# Mutating a minibinder against an E. coli sigma-54 factor interaction domain-containing protein

The target is a sigma-54 factor interaction domain-containing protein from Escherichia coli.

Target sequence: MVSLNIPPLRQRREDIPELFYWFASQAAQKYNRPLPDISPMLLAWLQSQSWPGNVRELKHNAERFVLGLLTHHQPVPMTQQEESGLTACIDAFEKKLIEDMLRQTEGQVSLTARLLQLPRKTLYDKLNKHQIQPQVYRPESSS

Starting binder sequence: SSLFERVARHLYRLVRRLARRKGRSTREARRAYREARYYYRNGLALMYSALEIFRRLYIRIALAQ

In silico complex, binder last:
Amino acid sequence: MVSLNIPPLRQRREDIPELFYWFASQAAQKYNRPLPDISPMLLAWLQSQSWPGNVRELKHNAERFVLGLLTHHQPVPMTQQEESGLTACIDAFEKKLIEDMLRQTEGQVSLTARLLQLPRKTLYDKLNKHQIQPQVYRPESSS
Amino acid sequence: SSLFERVARHLYRLVRRLARRKGRSTREARRAYREARYYYRNGLALMYSALEIFRRLYIRIALAQ
Repeated sequence: MVSLNIPPLRQRREDIPELFYWFASQAAQKYNRPLPDISPMLLAWLQSQSWPGNVRELKHNAERFVLGLLTHHQPVPMTQQEESGLTACIDAFEKKLIEDMLRQTEGQVSLTARLLQLPRKTLYDKLNKHQIQPQVYRPESSS
Repeated sequence: SSLFERVARHLYRLVRRLARRKGRSTREARRAYREARYYYRNGLALMYSALEIFRRLYIRIALAQ
């Protein structure tokens, strides 16, 4: 089988939702199952992954999604679906925003809080909530 | 669609609030809101891609002096 020469997903993160939909559609046909709704929470989670297995890993996740095997990657309890959908999207946006800001400030939490105009305590609470470790973004000893 | 509109409105308000705190015009936030809805409603971008406009704008405003 001839594979397309595709850049790593880390270089094409905006394409992940469309590629996932493509693979999920193919898997639905392959397994003779309806294509499940792709929630904004699932899309946020997919966008947040590092994808060390690139397109192959994304395809595998799409197949598991169609087969109902991806439930532990869905953070939403069943009892509040609509409200959980909004909250999950906002949380995903907030996490990615803070990570990007830390990347820009090279892990300086006090500077990040100042730039976001948040109290430092509030930013620390958000770092804990999202399990973000600021030291990861510091230009520490690559040596 | 109803979820997209609610998320987009929320993100618009977040960006607008930051712009006001920085003493900047809120026109960019309003433009981003219209653009995200335009791209999503016309099938030019998926929901997450359409909402990326807000994240990029938020960071730009946060880093501005």

Every structure and binding effect described here is computed, not measured.

## Design 1: Leu46→Asn

With Leu46→Asn, in a binder loop, predicted affinity is essentially unchanged. The leucine has no consistent partner on the target. The asparagine rests against target Val76, and the binder moves so that its Leu3 and Met47 reach target Glu82. These new contacts bring no net benefit, and the starting binder remains the template for further mutations.

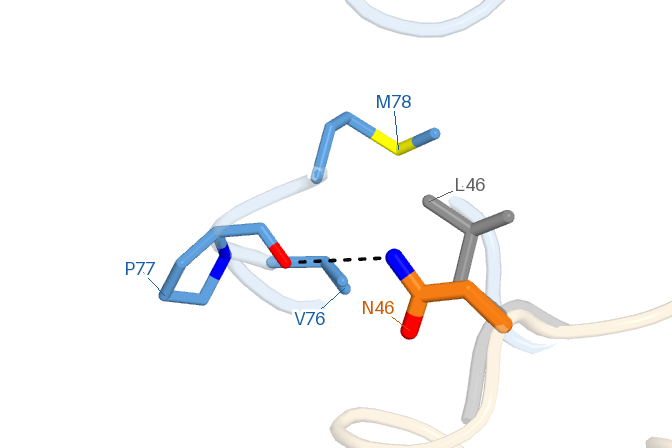
Leu46→Asn near target Val76, Pro77 and Met78, with the old side chain gray, the new one orange and target residues blue. The close-ups each come from a single predicted structure, whose polar contacts are dashed; the text counts only contacts that most of the models share.

## Design 2: Arg6→Gln, Val7→Ile, Tyr58→Arg

Arg6→Gln and Val7→Ile in helix 1, with Tyr58→Arg in helix 3, rank far worse than the template, which is kept. The model cannot place this binder reliably. In the template, Arg6 forms a salt bridge with target Glu82, Val7 sits against target Leu86 and Cys89, and Tyr58 covers target Leu97 and Leu116. Putting a charge beside those last two leucines is plausibly costly, but the lost salt bridge or the bulkier isoleucine could also contribute.

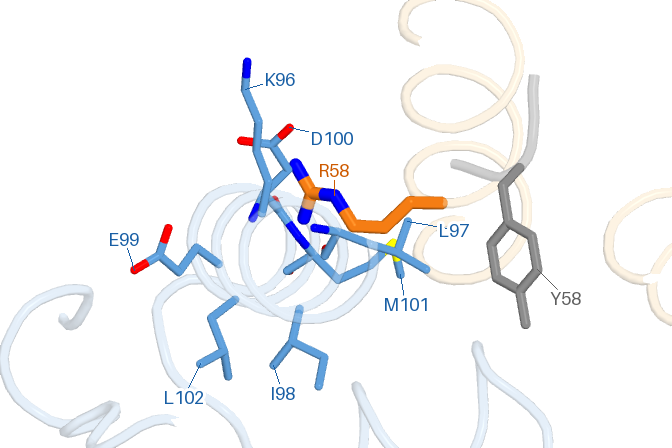
Tyr58→Arg overlaid on the template's pose, near target Leu97, Asp100 and Met101.

## Design 3: Ser1→Gln

Ser1→Gln, at the binder's N-terminus, ranks about level with the template and is not adopted. The serine makes no lasting contact, and the longer glutamine only grazes target Glu82. Chain ends are often mobile, which may be why swapping one polar residue for another matters so little here.

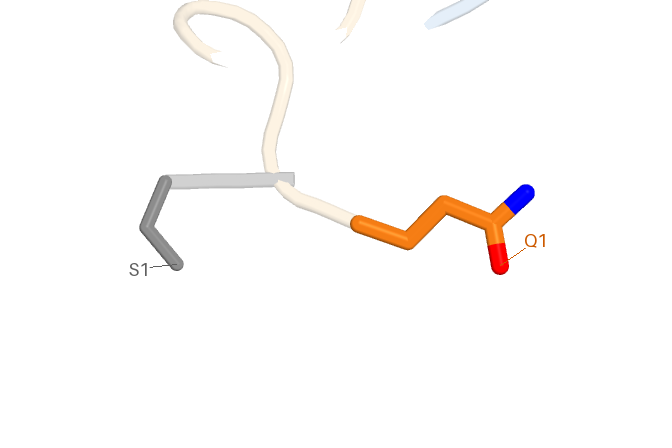
Ser1→Gln, with no target residue near enough to be drawn.

## Design 4: Leu11→Phe, Leu46→Ser, Ser49→Gly

Combining Leu11→Phe in helix 1, Leu46→Ser in the loop and Ser49→Gly in helix 3 is inferior by the score, so the template stands. No dependable binding arrangement emerges. Of the original residues, only Leu11 has a steady partner, target Phe93. A larger ring could crowd that contact, and glycine could loosen helix 3, but the effects cannot be separated.

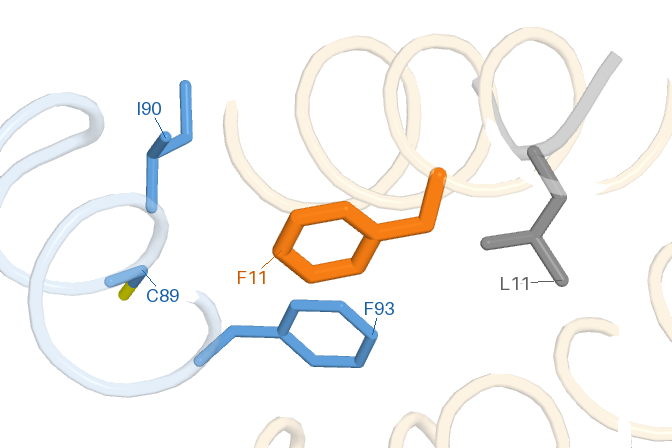
Leu11→Phe beside target Cys89, Ile90 and Phe93.

## Design 5: Leu51→Gln

Leu51→Gln, in helix 3, makes the binder more likely to bind, by the model, and this design becomes the template. The leucine only brushes target Phe93. The binder now settles a little differently, and the glutamine forms a hydrogen bond to the backbone of target Cys89. The likely lesson is that a hydrophobic residue making little contact can be worth trading for a neutral polar one with a partner in reach.

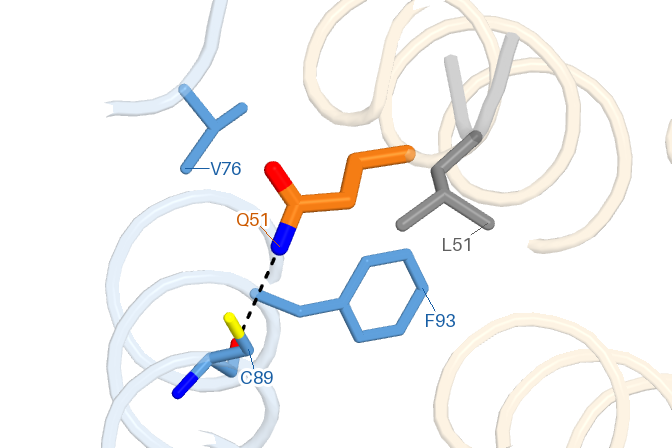
Leu51→Gln with target Val76, Cys89 and Phe93.

## Design 6: Ile59→Arg

Predicted affinity falls with Ile59→Arg in helix 3, and the mutation is dropped. The isoleucine lies against target Leu97, Asp100 and Met101. Arginine keeps Met101 and forms a salt bridge with Asp100, but gives up Leu97. Elsewhere, binder Tyr39 gains a hydrogen bond to the backbone of target Asp37, and binder Leu44 and Leu63 reach target Leu42 and Met101, respectively.

Hydrophobic fit seems to be worth more here than the ion pair, perhaps because binder Arg55 already pairs with Asp100.

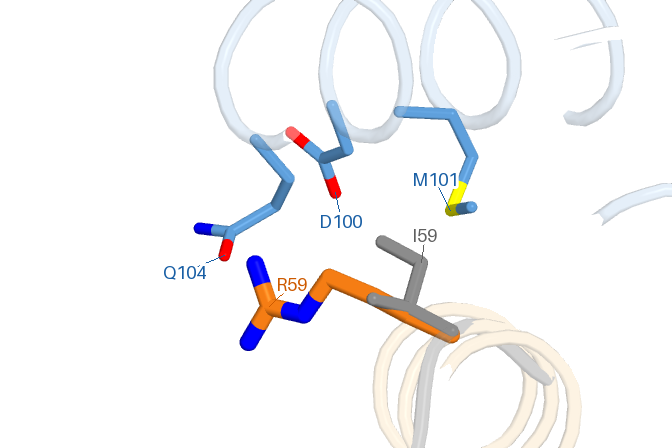
Ile59→Arg with target Asp100, Met101 and Gln104.

## Design 7: Ser2→Arg, Tyr48→Asn, Arg55→Tyr

Ser2→Arg near the N-terminus, together with Tyr48→Asn and Arg55→Tyr in helix 3, is far inferior by the score and is discarded. The position of this binder on the target is uncertain. Ser2 and Tyr48 have no regular target contacts in the template, whereas Arg55 runs along target Phe93, Lys96 and Leu97 and pairs with Asp100. Tyrosine cannot make that salt bridge, so it is the leading suspect, though it is not tested alone.

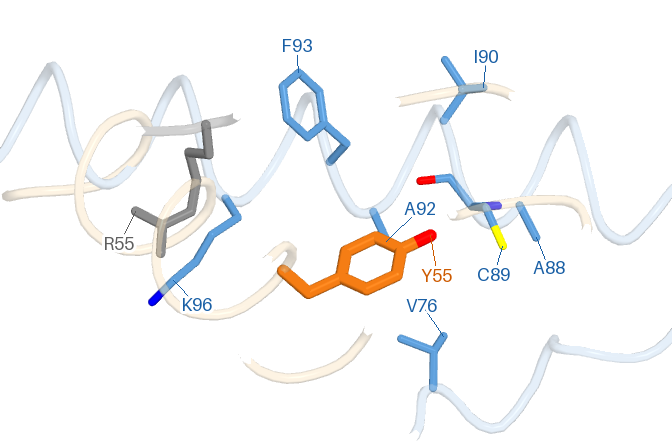
Arg55→Tyr overlaid on the template's pose, near target Ala92, Phe93 and Lys96.

## Design 8: Leu46→His

The loop mutation Leu46→His ranks better and is carried forward, along with Gln51, in the new template. In the previous template, Leu46 leans on target Trp45, while the histidine only skims target Trp45 and Gln49. As the binder repositions, its Glu35 gains a hydrogen bond to target Ser39 and its Gln51 loses the one to target Cys89. These contacts do not clearly explain the improvement.

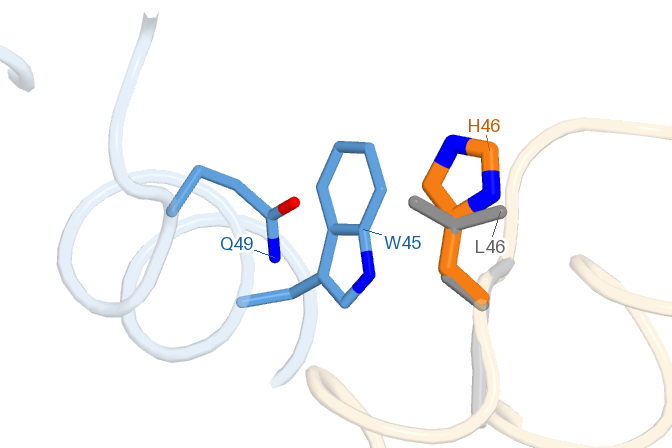
Leu46→His next to target Trp45 and Gln49.

## Design 9: Ala62→Ile

After Ala62→Ile, near the end of helix 3, the binder is far less likely to bind, by the model, and the template is retained. Alanine's methyl group sits against target Met101, while the isoleucine version has no trustworthy docked structure. The helix probably approaches the target too closely here for a larger, branched side chain, even a hydrophobic one.

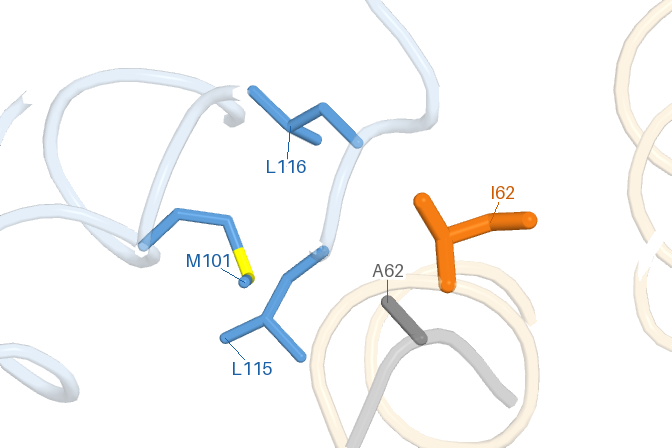
Ala62→Ile overlaid on the template's pose, near target Met101, Leu115 and Leu116.

## Design 10: Glu35→Phe, Ala62→Pro, Leu63→Asn

Predicted affinity falls sharply with Glu35→Phe in helix 2 plus Ala62→Pro and Leu63→Asn in helix 3, and none is kept. The model finds no convincing complex. Phenylalanine cannot replace the hydrogen bond from Glu35 to target Ser39. Proline tends to disrupt helices, and here it takes the place of the alanine touching target Met101. Asparagine is more polar than the leucine that lies against target Gln104. Any of these could be responsible.

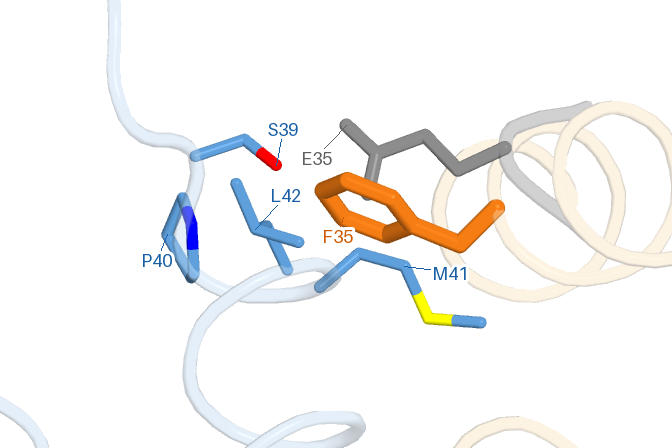
Glu35→Phe overlaid on the template's pose, near target Ser39, Pro40, Met41 and Leu42.

## Design 11: Arg55→Ile

On its own, Arg55→Ile in helix 3 ranks far worse, so the template keeps its arginine. Isoleucine still touches target Phe93 and Lys96, but loses Leu97 and the salt bridge to Asp100. The binder also moves: its Arg6 and His46 gain contact with target Leu86 and Trp45, while its Glu35 and Tyr39 let go of target Ser39 and Leu42.

The mutation removes a positive charge close to target Lys96, which might look helpful. Arginine's long nonpolar stem and its pairing with Asp100 appear to outweigh that repulsion comfortably.

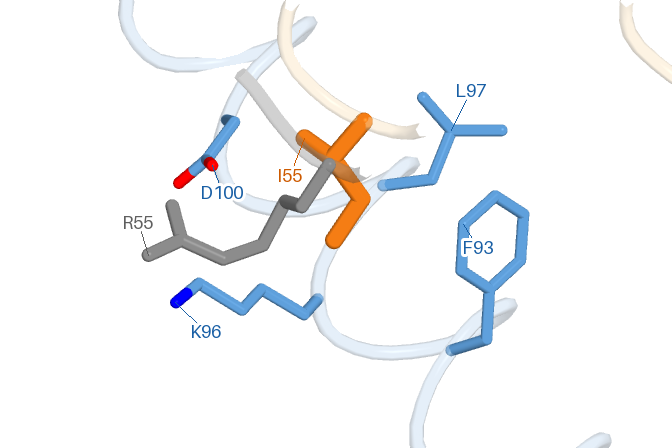
Arg55→Ile with target Phe93, Lys96, Leu97 and Asp100.

## Design 12: Tyr40→Leu

Tyr40→Leu, in helix 2, is much inferior by the score and is set aside. The mutant cannot be docked with confidence, yet Tyr40 has no persistent target contact to lose. The interface contacts therefore offer no explanation. The ring may support the binder's own fold, but that is a guess.

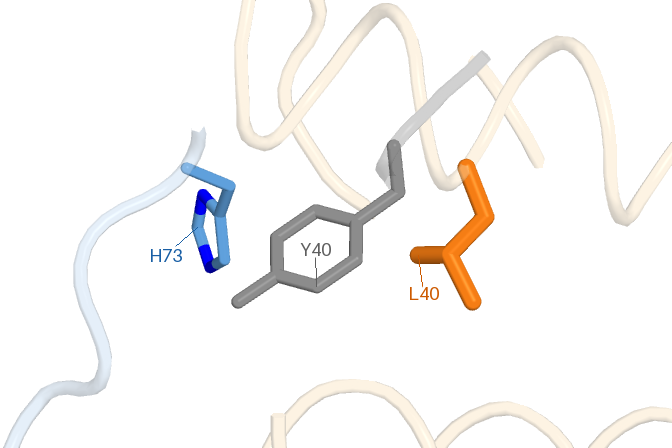
Tyr40→Leu overlaid on the template's pose, near target His73.

## Design 13: Ser49→Ala, Ile59→Arg, Ala62→Arg

Ser49→Ala, Ile59→Arg and Ala62→Arg, all in helix 3, leave the binder far less likely to bind, by the model, and the template is unchanged. Its placement becomes unreliable. Ser49 only lightly touches target Trp45, but Ile59 and Ala62 both meet target Met101, with Ile59 also against Leu97 and Asp100. Two long, charged side chains probably suit that patch poorly. This agrees with designs 6 and 9, although the share of each mutation is unknown.

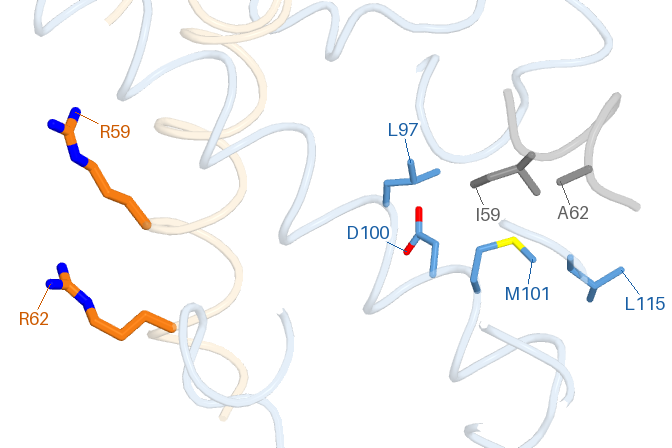
Ile59→Arg and Ala62→Arg overlaid on the template's pose, near target Leu97, Asp100, Met101 and Leu115.

## Design 14: Leu18→Phe

Predicted affinity rises with Leu18→Phe in helix 1, and Phe18 joins Gln51 and His46 in the template. Leucine touches only target Gln117, while the ring reaches target Leu116 as well. Covering more hydrophobic surface is the likely benefit.

The binder adjusts at some cost. Its Leu14 leaves target Phe93, and its Glu35 loses the hydrogen bond to target Ser39. Binder Arg21 no longer lies along target Gln117, though it hydrogen-bonds to that residue in the new template.

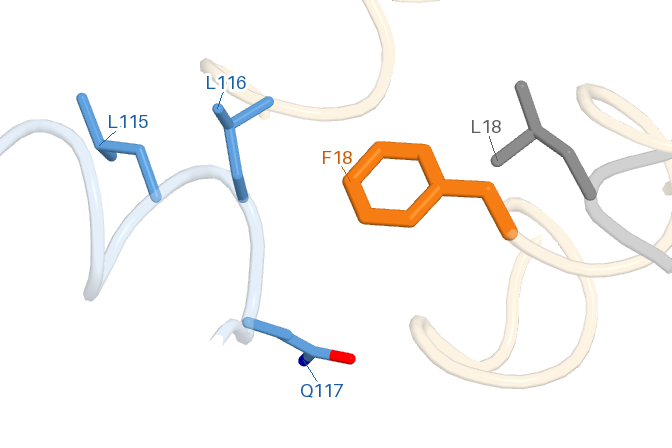
Leu18→Phe with target Leu115, Leu116 and Gln117.

## Design 15: Arg21→Glu, Arg55→Leu, Ile59→Arg

Arg21→Glu in helix 1, with Arg55→Leu and Ile59→Arg in helix 3, ranks far worse and is not taken further. Glu21 has only a glancing contact with target Gln117, where arginine makes a hydrogen bond. Leu55 keeps target Lys96 and Leu97 but loses Phe93 and Asp100. Arg59 takes over the Asp100 salt bridge while giving up target Leu97 and Met101, and binder Leu63 reaches Met101 in the shifted complex.

Supplying the salt bridge from position 59 does not rescue this combination, possibly because so much hydrophobic contact is lost with it.

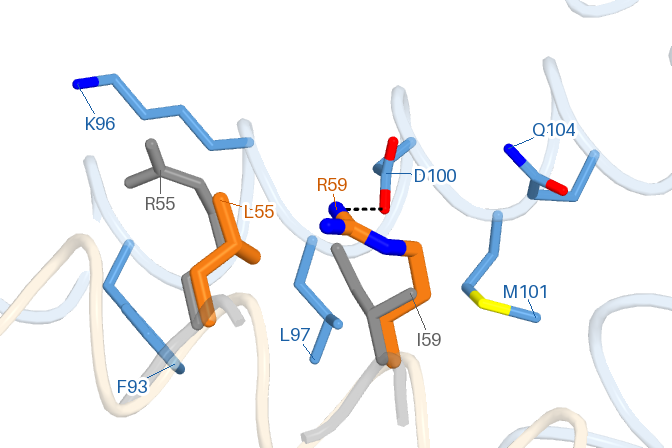
Arg55→Leu and Ile59→Arg with target Phe93, Lys96, Leu97, Asp100 and Met101.

## Design 16: Leu3→Met, Tyr40→Asn, Tyr58→Asp

Leu3→Met, Tyr40→Asn and Tyr58→Asp, one in each helix, cause a steep fall in predicted affinity, so the template stays. No well-defined complex is predicted. In the template, Leu3 touches target Gly85 and Leu86, Tyr40 has no steady partner, and Tyr58 spans target Phe93, Leu97 and Leu116. A short, charged aspartate is a poor match for that hydrophobic cluster. However, replacing Tyr40 alone is very damaging in design 12, so position 58 cannot take all the blame.

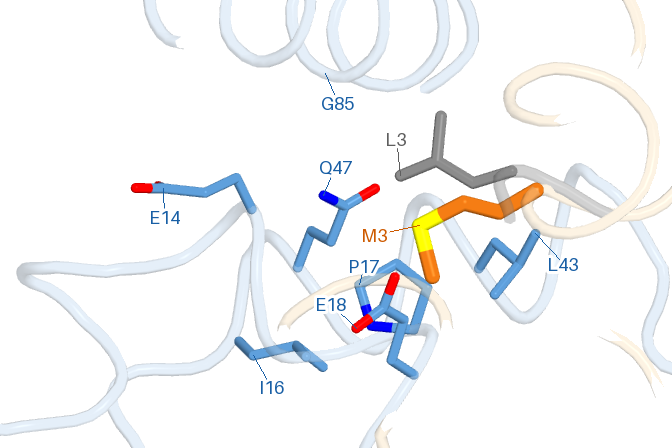
Leu3→Met overlaid on the template's pose, with target residues including Glu14, Glu18, Leu43 and Gly85.

## Design 17: Gln51→Lys

By the score, Gln51→Lys in helix 3 is far inferior, and glutamine is retained. Gln51 makes only faint contact with target Phe93 in this template, yet with lysine the model loses confidence in where the binder sits. So small a contact does not account for the drop. One possibility is that a positive charge is unwelcome near target Phe93 and Lys96, where neutral leucine and glutamine are both accommodated.

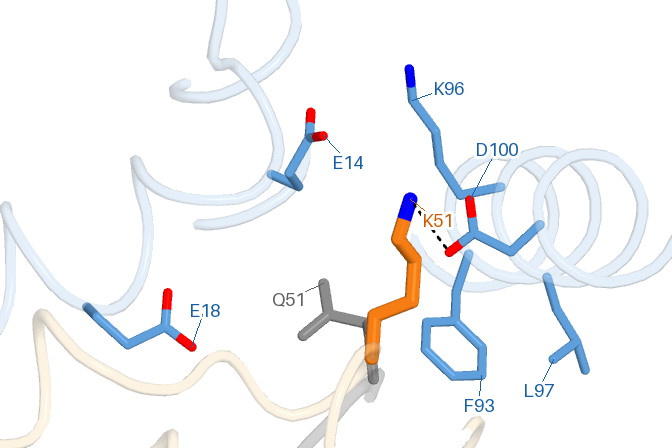
Gln51→Lys with target residues including Phe93, Lys96, Leu97 and Asp100.

## Design 18: His46→Asn

His46→Asn, in the loop, leaves the binder about as likely to bind, by the model, and the template does not change. Histidine has no stable contact at this stage, whereas asparagine touches target Trp45 and hydrogen-bonds to target Ser48. The repositioned binder also gains hydrogen bonds from Lys22 to the backbone of target Leu115 and from Glu35 to target Ser39, and its Ala36 meets target Met41. As in design 1, additional contacts need not mean a better rank.

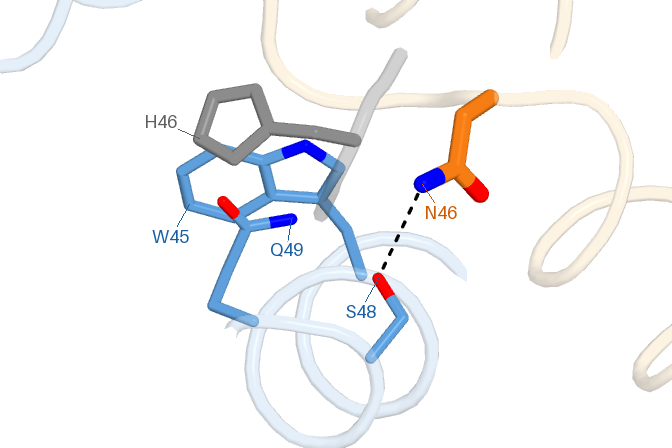
His46→Asn with target Trp45, Ser48 and Gln49.

## Design 19: His46→Asn, Ser49→Tyr, Ala50→Leu

His46→Asn in the loop, with Ser49→Tyr and Ala50→Leu in helix 3, is superior by the score, and all three enter the template. None of the replaced residues has a steady target contact, and neither does Asn46 or Leu50. Tyr49, however, reaches target Leu69. The binder shifts, bringing its Met47 against target Cys89 and letting its Lys22 hydrogen-bond to the backbone of target Leu115.

Asn46 alone makes no real difference in design 18, so the gain probably involves position 49 or 50. An aromatic ring against Leu69 is an appealing explanation, but Leu50 could help by stabilizing the binder, and the two are never separated.

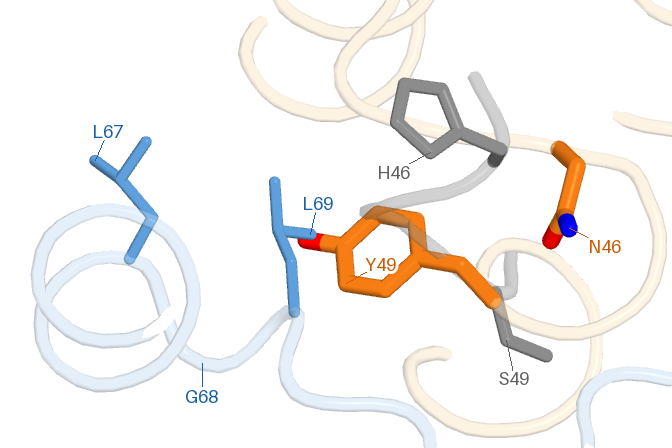
His46→Asn and Ser49→Tyr with target Leu67, Gly68 and Leu69.

## What this target wants from a binder

Design 19 is the best overall. It carries Leu18→Phe, Leu46→Asn, Ser49→Tyr, Ala50→Leu and Leu51→Gln, ranks far better than the starting binder, and has a confidently predicted interface.

Final binder sequence: SSLFERVARHLYRLVRRFARRKGRSTREARRAYREARYYYRNGLANMYYLQEIFRRLYIRIALAQ

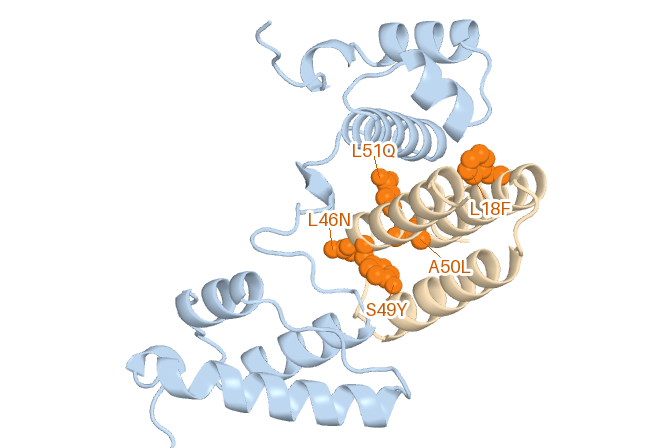
The final complex, with the target pale blue, the binder pale orange and the side chains that differ from the start shown as orange spheres.

The predictions favor hydrophobic coverage of the target helix running from Leu86 to Gln104. From binder helix 1, Val7, His10 and Leu11 cover target Leu86, Cys89, Ile90 and Phe93. From helix 3, Met47, Phe54, Tyr58 and Ile59 cover target Cys89, Phe93, Leu97 and Met101, with Tyr58 also reaching Leu116.

The clearest preferences come from single mutations. Position 55 favors arginine, which both lies along the target helix and pairs with its Asp100. Position 59 favors hydrophobic isoleucine, position 62 a small alanine against target Met101, and position 18 an aromatic ring reaching target Leu116. Position 51 does best with neutral glutamine, which hydrogen-bonds to the target's Cys89 backbone in the final model.

Around this core, binder Arg21 and Lys22 make hydrogen bonds to target Gln117 and the Leu115 backbone. Binder Glu35 and Tyr39 engage target Arg33, and Tyr39 and Tyr49 lie against target Leu69. The separate value of these edge contacts is untested.

The predictions argue against replacing Arg55 with a hydrophobic residue, enlarging Ala62, and putting a positive charge at 51 or 59. Charge at 58 also looks unfavorable, though it appears only alongside other mutations. Finally, they argue against assuming that a residue without target contacts is free to change: binder Ser1 tolerates a swap, but Tyr40 is best left alone.